# Mutating a minibinder against sigma-70

The target is RNA polymerase subunit sigma-70, possibly a single domain of it.

Target sequence: MVEITTEEIGYMKKILECYYFAQDQQQKELRHALELQILLEQECKVSGMPYDSYGNGCSVSFPEGSYLQQLSIEIATHDVDAKRWMQKFKGLDKTHKINYRLNRLPKDQKETLLSVYRRGISVYKLAEKAGISTQAYHDRINTAIRHMLEVE

Starting binder: MSKIEKLLDEFEEIVKEIEGEDSAKDGAKFQIKGMRRIVKFGDLSKNAYYFLLGKVKVGFEYVEDDADSKQLKKLEKINEEMIAELNKKIKEA

The predicted pose of the binder on its target:
């Protein structure tokens, strides 16, 4: 029987950090793209032309070098970057069976890991709410990670 | 309701059915939301249709790997019809 080492526990903690960081970055990129699209929509309306009239003037005024074209390129860049972040967290999940393993943990252990790594709540605050020391909370985290690594 | 809107409804229904974490589906959901905002304006410029064409391609790419074979066949048909309709609108604009 292979014993799970401290190094393996530390490595899985870093994998969880990277996994949820990539998810947060994808969300950031998707939100930026949508915010810029809303600006693009407003700039078309601010020109004083109904959207139905853009077919004649806007197609000419919308081409290269325009502010609206620049917004369109920036939106596309955020969409591409969001896809890259998605590929990262899906790759980490595929390699390390993150969701498969998390879903096999006892409910309290899964919630412990989600609170720390997905929600980013400080161990100090979590330990305080649980009425235990920060070291005792770190021990809960290590136990949950060990159980996660033991899932086949 | 426009043909593009009907195809977006069908696309959204399949995205909802795909098995997986919500985070893995967020890219497609955001593309659909963005496209619906544009389509609501009605008569669109040629550039607006090019913008929608890019959104359709990115949206499909976000979920194609997670779809099962039946879902993928439906997605491919929707994608083809959407691209054809958008290209038709580009020529008319």
């Amino acid at each position: 029987m292979v014993e799970i080492t401290t190094e393996e526990i530390g490595y899985m903690k870093k994998i969880l950090e990277c996994y949820y960081f990539a998810q947060d970055q994808q969300q950031k990129e998707l939100r930026h793209a949508l915010e810029l699209q809303i600006l693009l929509e407003q700039e078309c309306k601010v020109s004083g032309m109904p959207y139905d009239s853009y077919g004649n003037g806007c197609s000419v005024s919308f081409p290269e070098g325009s502010y609206l074209q620049q917004l369109s390129i920036e939106i596309a860049t955020h969409d591409v970057d969001a896809k890259r972040w998605m590929q990262k967290f899906k790759g980490l999940d595929k390699t390390h069976k993150i969701n498969y393993r998390l879903n096999r943990l006892p409910k309290d252990q899964k919630e412990t890991l989600l609170s720390v790594y997905r929600r980013g709540i400080s161990v100090y605050k979590l330990a305080e709410k649980a009425g235990i020391s920060t070291q005792a909370y770190h021990d809960r985290i290590n136990t949950a990670i060990r159980h996660m690594l033991e899932v086949e | 309701m426009s043909k593009i809107e009907k195809l977006l409804d069908e696309f959204e229904e399949i995205v909802k059915e795909i098995e997986g974490e919500d985070s893995a589906k967020d890219g497609a959901k955001f593309q659909i939301k963005g496209m619906r905002r544009i389509v609501k304006f009605g008569d669109l410029s040629k550039n607006a249709y090019y913008f929608l064409l890019g959104k359709v391609k990115v949206g499909f790419e976000y979920v194609e790997d997670d779809a099962d074979s039946k879902q993928l066949k439906k997605l491919e048909k929707i994608n083809e019809e959407m691209i054809a309709e958008l290209n038709k609108k580009i020529k008319e604009a």

All structures and changes in binding here are predictions, not measurements.

## Tryptophan in place of Phe30, glutamine in place of Ser45

Binder Phe30, in helix 2, rests against target Leu30, Arg31 and Leu34; loop residue Ser45 has no lasting target contact. Computed for this pair: weaker binding, so the starting design stays. Trp30 keeps the same partners and Gln45 only grazes target Val60, which leaves the loss unexplained.

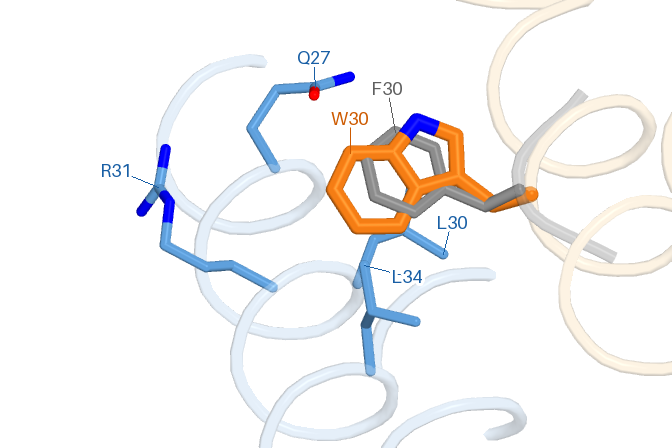
Tryptophan (orange) in place of Phe30 (gray), with target Leu30, Arg31 and Leu34 (blue). Throughout, dashed lines are the polar contacts of just the one model drawn; the text counts only contacts that most of the models share.

## Phenylalanine in place of Gln31, isoleucine in place of Val58

Both original residues meet target Asp79: Gln31 hydrogen-bonds from helix 2, and Val58 packs from helix 3. What this variant does to predicted binding is improve it, and both mutations carry forward. Ile58 still lies against Asp79, Phe31 finds no steady partner, and binder Glu21 loses its hydrogen bonds. Extra nonpolar bulk may help, but neither mutation can be credited alone.

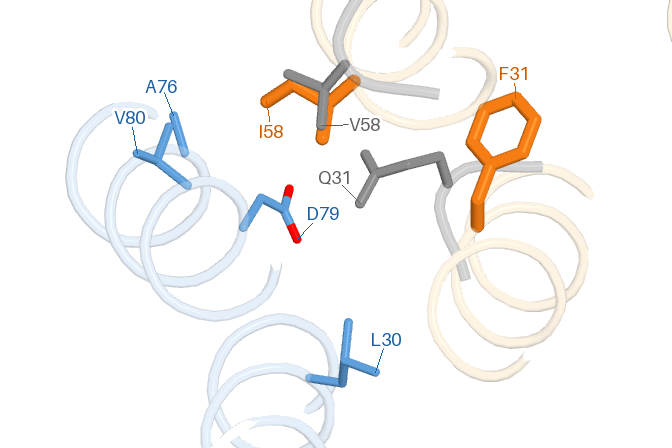
Isoleucine in place of Val58 and phenylalanine in place of Gln31, near target Leu30, Asp79 and Val80.

## Glutamate in place of Phe30, lysine in place of Arg37, arginine in place of Asn47, asparagine in place of Glu61

Phe30 covers the target's Leu30 and Leu34 patch, and Asn47 meets target Phe62. Arg37 and Glu61 form salt bridges with target Glu41 and Lys83, respectively. The modelled interaction suffers badly, and the variant is dropped. No reliable binding arrangement emerges; placing a charge against leucines while disturbing salt bridges is a plausible cause.

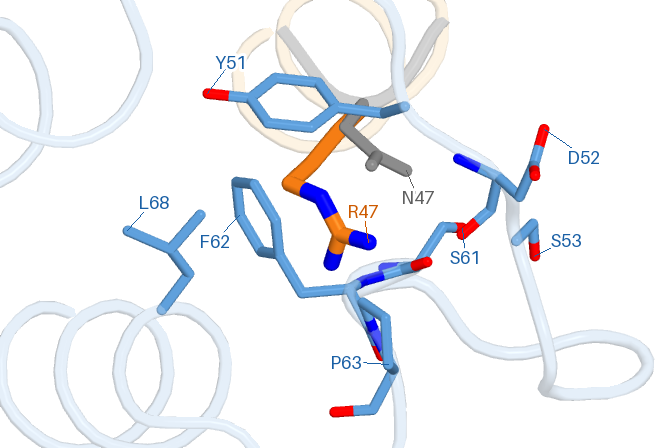
Arginine in place of Asn47, overlaid on the earlier pose near target Ser61, Phe62 and Pro63.

## Arginine in place of Phe41, tyrosine in place of Lys55

Phe41, in helix 2, touches target Val46 and Ser47, while Lys55, in helix 3, pairs with target Asp79. This binder is predicted to fall far short of the best design so far. Its position on the target is uncertain. Tyrosine cannot replace lysine's positive charge beside Asp79, which may contribute.

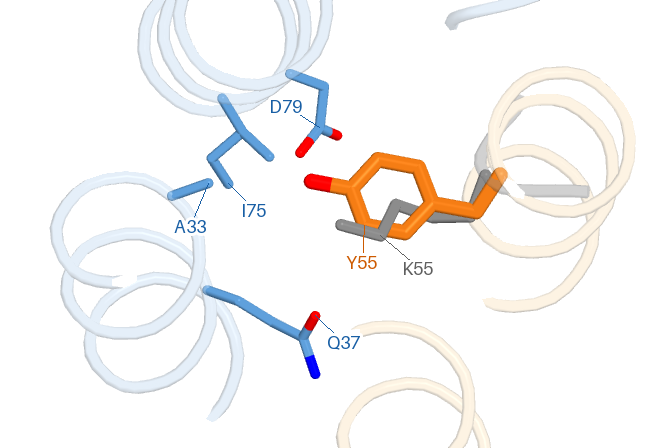
Tyrosine in place of Lys55, overlaid on the earlier pose near target Gln37, Ile75 and Asp79.

## Tyrosine in place of Lys33, leucine in place of Tyr50, tryptophan in place of Asp65, tyrosine in place of Asp66

Lys33, Tyr50 and Asp65 brush target Leu34, Ser61 and Lys90, respectively, and Asp66 forms a salt bridge with that lysine. Applied to the best design so far, these mutations disfavor predicted binding. The binder shifts: Tyr33 packs against target Leu34, Leu50 has no steady partner, and Trp65 and Tyr66 lie against target Lys90. Aromatic packing may be a poor substitute for the lost charge pair.

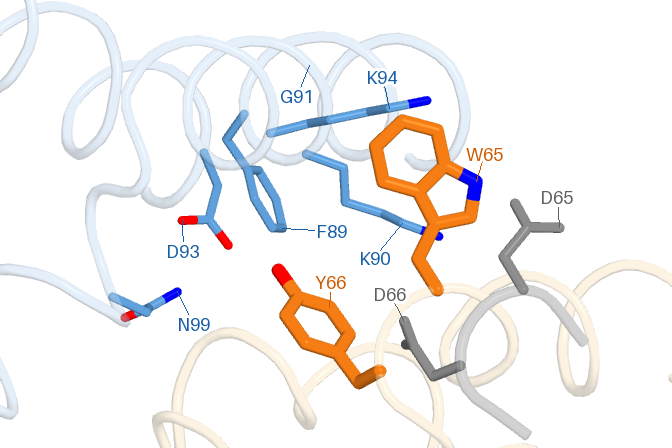
Tyrosine in place of Asp66 and tryptophan in place of Asp65, near target Lys90 and Lys94.

## Phenylalanine in place of Leu44, leucine in place of Glu61

Loop residue Leu44 skims target Val46 and Ser47; Glu61, in helix 3, pairs with target Lys83. Computed for these mutations: much weaker binding, so neither is kept. In a shifted pose, Phe44 makes no lasting contact. Leu61 still touches Lys83 but cannot balance its charge, a likely cost.

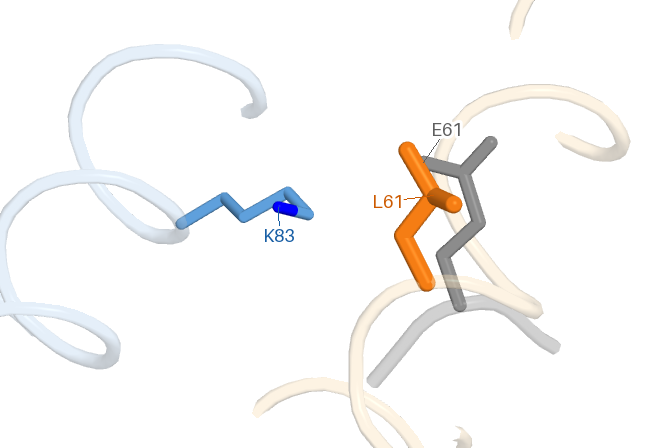
Leucine in place of Glu61, beside target Lys83.

## Valine in place of Lys33, phenylalanine in place of Leu44, tyrosine in place of Phe51, glutamate in place of Asp65

Phe51, in helix 3, sits against target Gln37, Leu40 and Ile75; the other three make only glancing contact. The variant's predicted effect, relative to the best design so far, is to reduce binding. Val33 packs against target Leu34, Tyr51 hydrogen-bonds to target Gln37, and Glu65 pairs with target Lys90. Lost packing may outweigh these gains: Tyr51 misses Leu40, and binder Phe41 and Phe44 no longer meet target Val46 and Ser47.

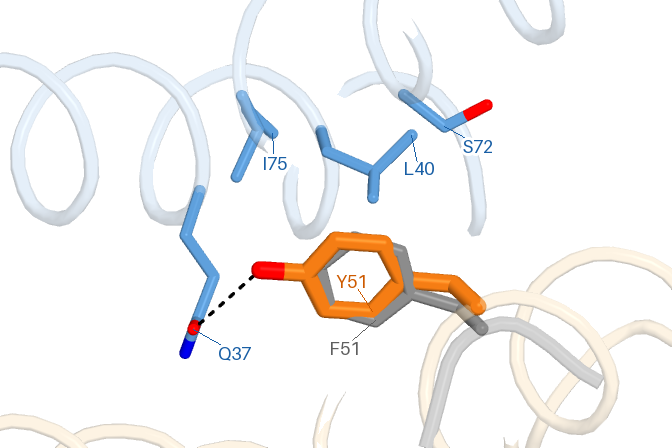
Tyrosine in place of Phe51, among target Gln37, Leu40 and Ile75.

## Threonine in place of Glu21, leucine in place of Gly27

Loop residue Glu21 touches target Asn99, and Gly27, in helix 2, lies just within reach of target Gln26 and Leu30. The predicted interaction suffers severely, and both mutations are discarded. The binder cannot be placed reliably. Glycine has no side chain, so leucine may crowd a spot where the helices approach closely.

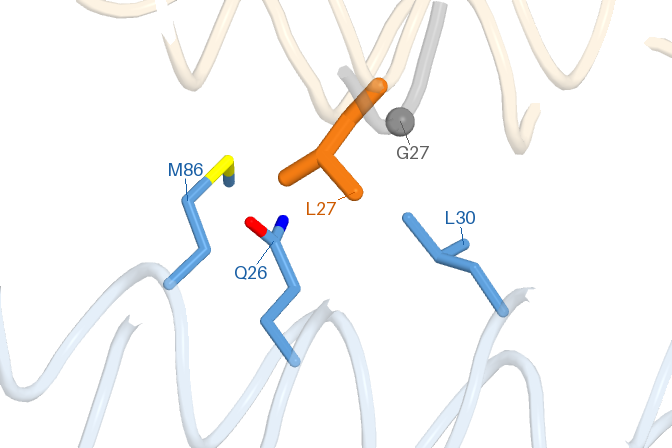
Leucine in place of Gly27, overlaid on the earlier pose near target Gln26, Leu30 and Met86.

## Glutamine in place of Asn47, tyrosine in place of Phe51

Along helix 3, Asn47 meets target Phe62, and Phe51 meets target Gln37, Leu40 and Ile75. This binder is expected to underperform the best design so far by a wide margin. There is no dependable pose to interpret. The mutations add only a methylene and a hydroxyl, suggesting that this stretch has little spare room.

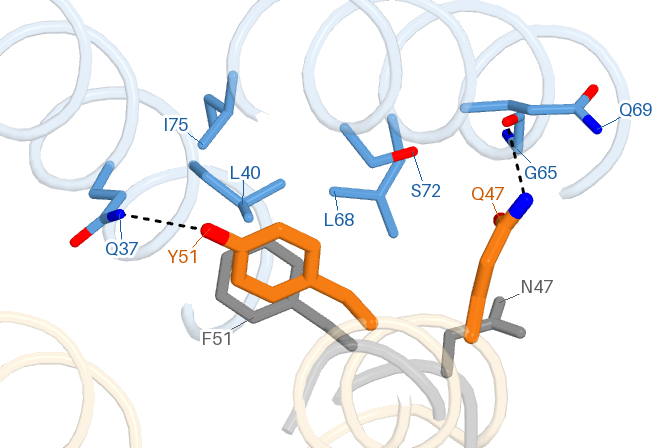
Tyrosine in place of Phe51 and glutamine in place of Asn47, near target Gln37, Leu40 and Ile75.

## Isoleucine in place of Glu61, leucine in place of Asp65

Glu61 holds its salt bridge to target Lys83, and Asp65 grazes target Lys90. Applied to the best design so far, the pair disfavors modelled binding. Each new side chain packs against the corresponding lysine, but the salt bridge is gone. These lysines again appear to prefer acidic partners to hydrocarbon.

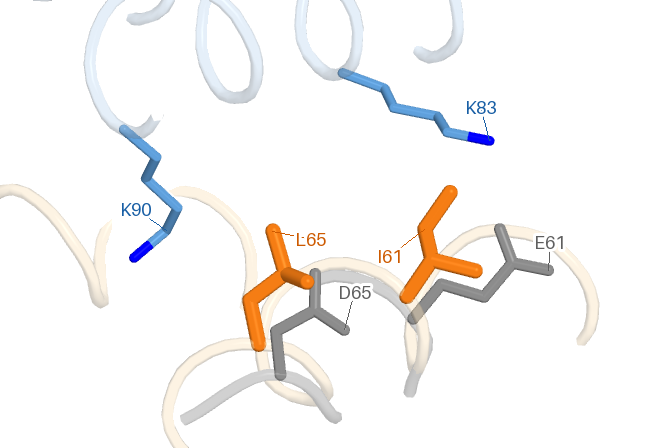
Isoleucine in place of Glu61 and leucine in place of Asp65, with target Lys83 and Lys90.

## Aspartate in place of Gly27, glutamate in place of Asn47

Gly27 lightly contacts target Gln26 and Leu30, and Asn47 leans on target Phe62. Computed for this variant: far weaker binding, so it is set aside. No trustworthy complex results. Both positions again receive larger side chains, so crowding is plausible, perhaps compounded by the cost of burying charge.

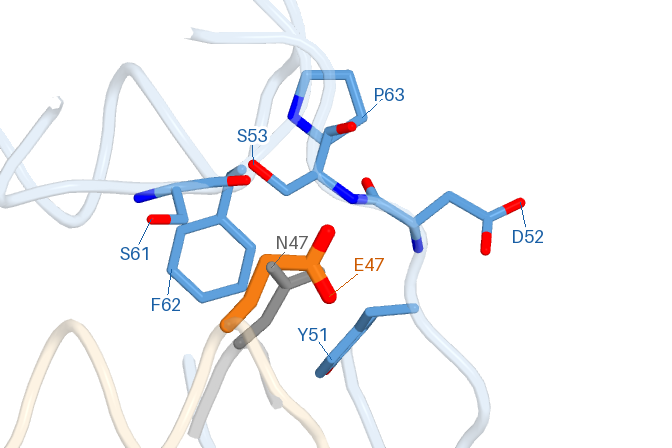
Glutamate in place of Asn47, overlaid on the earlier pose near target Asp52, Ser61 and Phe62.

## Proline in place of Ser45, leucine in place of Ala48

Loop residue Ser45 now rests on target Tyr51, and Ala48, in helix 3, just reaches target Val46. What the pair does to predicted binding is improve it, making this the best design so far. Leu48 packs against target Cys44, Pro45 has no steady partner, and binder Glu21 regains hydrogen bonds to target Tyr19, Gln23 and Asn99. Leucine may fill nonpolar space while proline stiffens the loop, though their contributions cannot be separated.

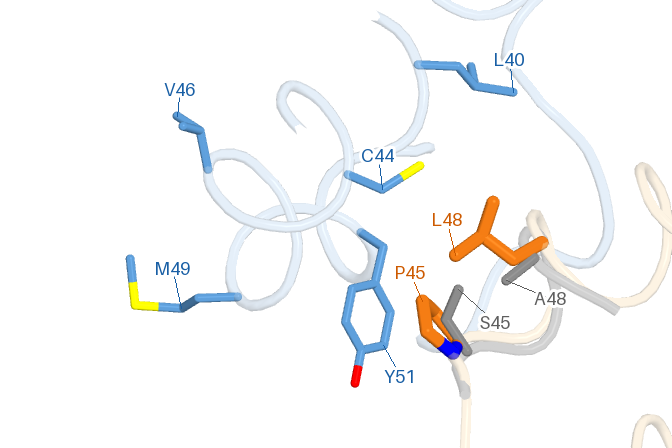
Proline in place of Ser45 and leucine in place of Ala48, near target Cys44, Val46 and Tyr51.

## Tryptophan in place of Pro45, histidine in place of Ile58

Pro45 makes no persistent target contact, while Ile58 lies against target Asp79. The computed interaction suffers greatly, so both residues stay. Trp45 reaches target Cys44 and Pro50, and His58 still meets Asp79, so contacts alone do not explain the drop. A looser loop or a poorly fitting polar ring at position 58 could be responsible.

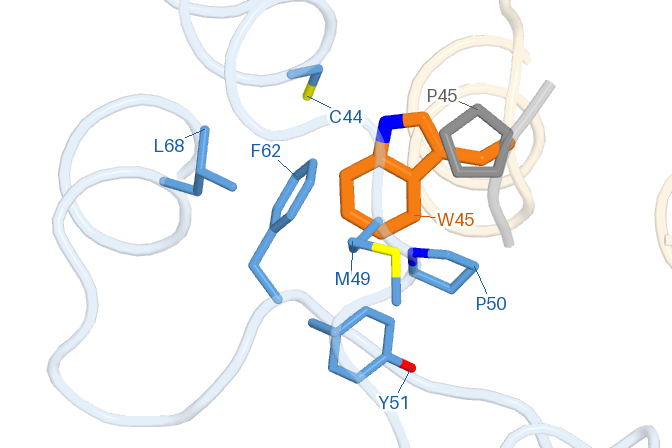
Tryptophan in place of Pro45, near target Cys44, Pro50 and Tyr51.

## Asparagine in place of Glu21, leucine in place of Ile38, aspartate in place of Asn47, leucine in place of Phe51

Glu21 hydrogen-bonds to target Tyr19, Gln23 and Asn99 but sits near the like charge of target Asp93. Ile38 touches target Gln37 and Glu41, Asn47 touches target Phe62, and Phe51 touches target Gln37, Leu40 and Ile75. This binder is predicted to outbind the best design so far, and all four mutations carry forward.

The pose shifts. Asn21 hydrogen-bonds to target Tyr19 and Asp93, and Asp47 to the backbone of target Phe62. Leu38 rests on target Gln37, Leu51 on target Ile75 and Ala76, and Phe31 now reaches target Leu30 and Asp79. Relieved repulsion, the backbone bond and repacking may each contribute.

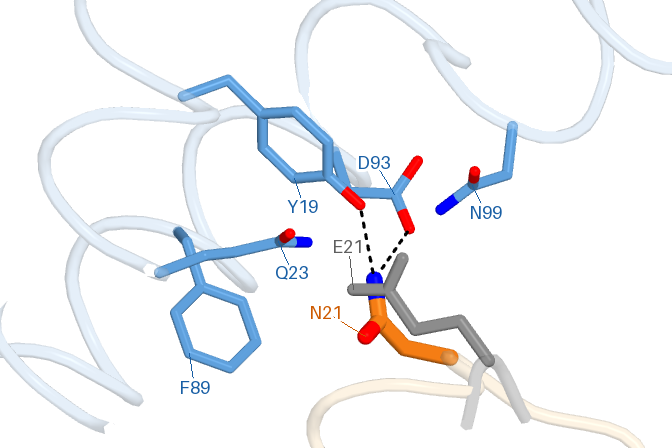
Asparagine in place of Glu21, among target Tyr19, Phe89 and Asp93.

## Serine in place of Pro45, glutamine in place of Asp47

Pro45 and Asp47 now both pack against target Phe62, with Asp47 also bonding to its backbone. Applied to the best design so far, these mutations are computed to disfavor binding. Ser45 only brushes Phe62, and Gln47 touches target Ser61 and Phe62 without the hydrogen bond. Binder Lys46 also loses its backbone bond to target Val60, so a looser hold on this target loop is the likely cause.

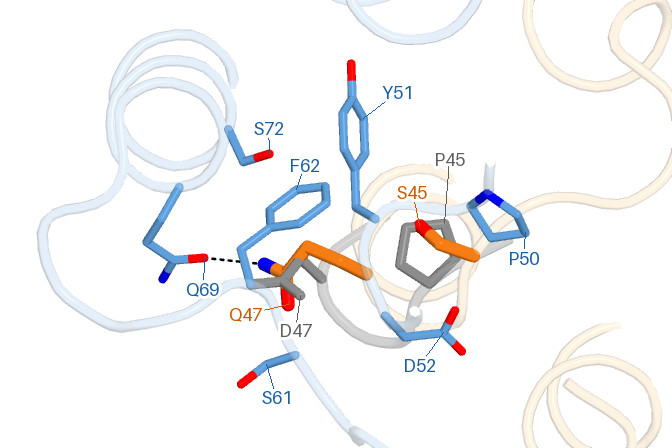
Glutamine in place of Asp47 and serine in place of Pro45, near target Ser61 and Phe62.

## Aspartate in place of Ser23, tyrosine in place of Lys55

Ser23, in helix 2, hydrogen-bonds to target Gln23 and touches target Phe89; Lys55 pairs with target Asp79. The expected effect on binding is a steep reduction, and neither mutation is kept. The binder's placement is unresolved, as in the earlier Tyr55 variant. That points toward the lost salt bridge, although tyrosine comes with another mutation both times.

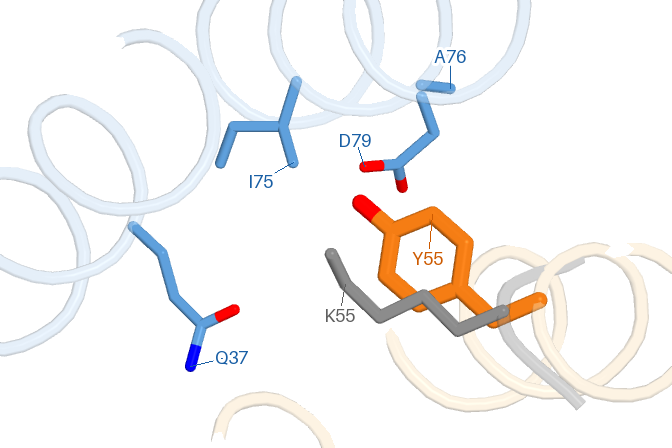
Tyrosine in place of Lys55, overlaid on the earlier pose near target Ile75, Ala76 and Asp79.

## Arginine in place of Phe41, asparagine in place of Asp47

Phe41 lies against target Glu41 and Lys45, and Asp47 bonds to the backbone of target Phe62. The predicted interaction is essentially unaffected, and the best design so far stands. Arg41 packs against target Glu41 and Tyr51, while Asn47 preserves the backbone bond, suggesting that length matters more than charge at position 47. Tolerance of Arg41 here also casts more suspicion on Tyr55 in their earlier pairing.

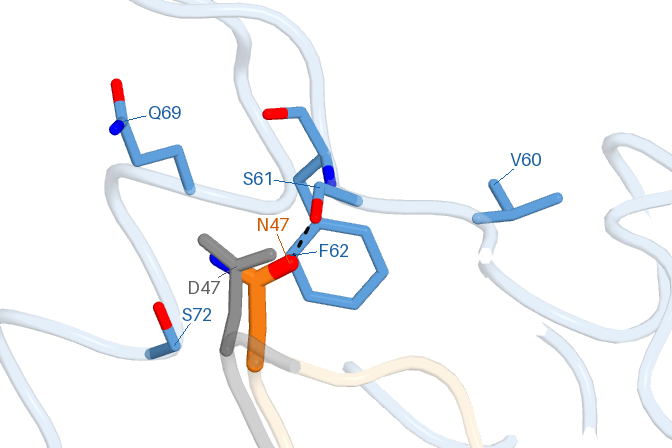
Asparagine in place of Asp47, beside target Val60, Ser61 and Phe62.

## The final design and what the target favors

The best design overall carries Asn21, Phe31, Leu38, Pro45, Asp47, Leu48, Leu51 and Ile58. It is predicted to bind far better than the start, with a confidently modelled interface.

Final sequence: MSKIEKLLDEFEEIVKEIEGNDSAKDGAKFFIKGMRRLVKFGDLPKDLYYLLLGKVKIGFEYVEDDADSKQLKKLEKINEEMIAELNKKIKEA

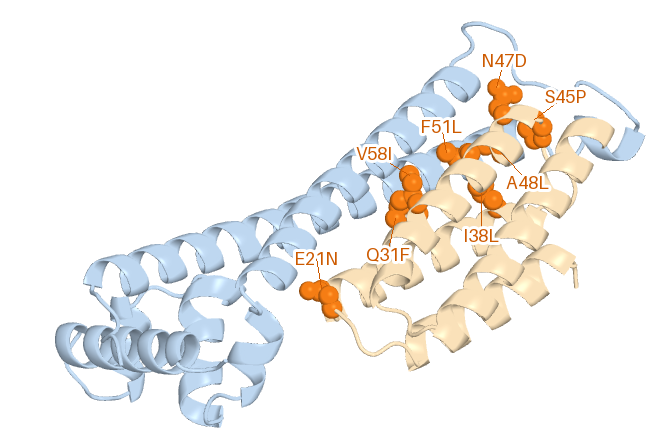
The final complex, with the target pale blue, the binder pale orange and side chains that differ from the start as orange spheres.

The predictions favor nonpolar packing from binder helices 2 and 3: Phe30 on target Leu30 and Leu34, Phe31 on target Leu30, Leu48 on target Leu40 and Phe62, Leu51 on target Ile75 and Ala76, and Ile58 around target Val80. Complementary charges accompany it: Arg37 for target Glu41, Lys55 for target Asp79, Glu61 for target Lys83, and Asp65 and Asp66 for target Lys90. They also favor a neutral hydrogen-bonding residue at binder position 21, near target Asp93, and proline at 45 with aspartate or asparagine at 47 against target Phe62.

Because every variant combines mutations, single-position preferences remain inferences. The predictions argue against trading salt bridges for hydrophobic bulk, enlarging binder Gly27, lengthening the side chain at 47, or placing tyrosine at 51 or histidine at 58. Added contacts alone do not ensure better predicted binding.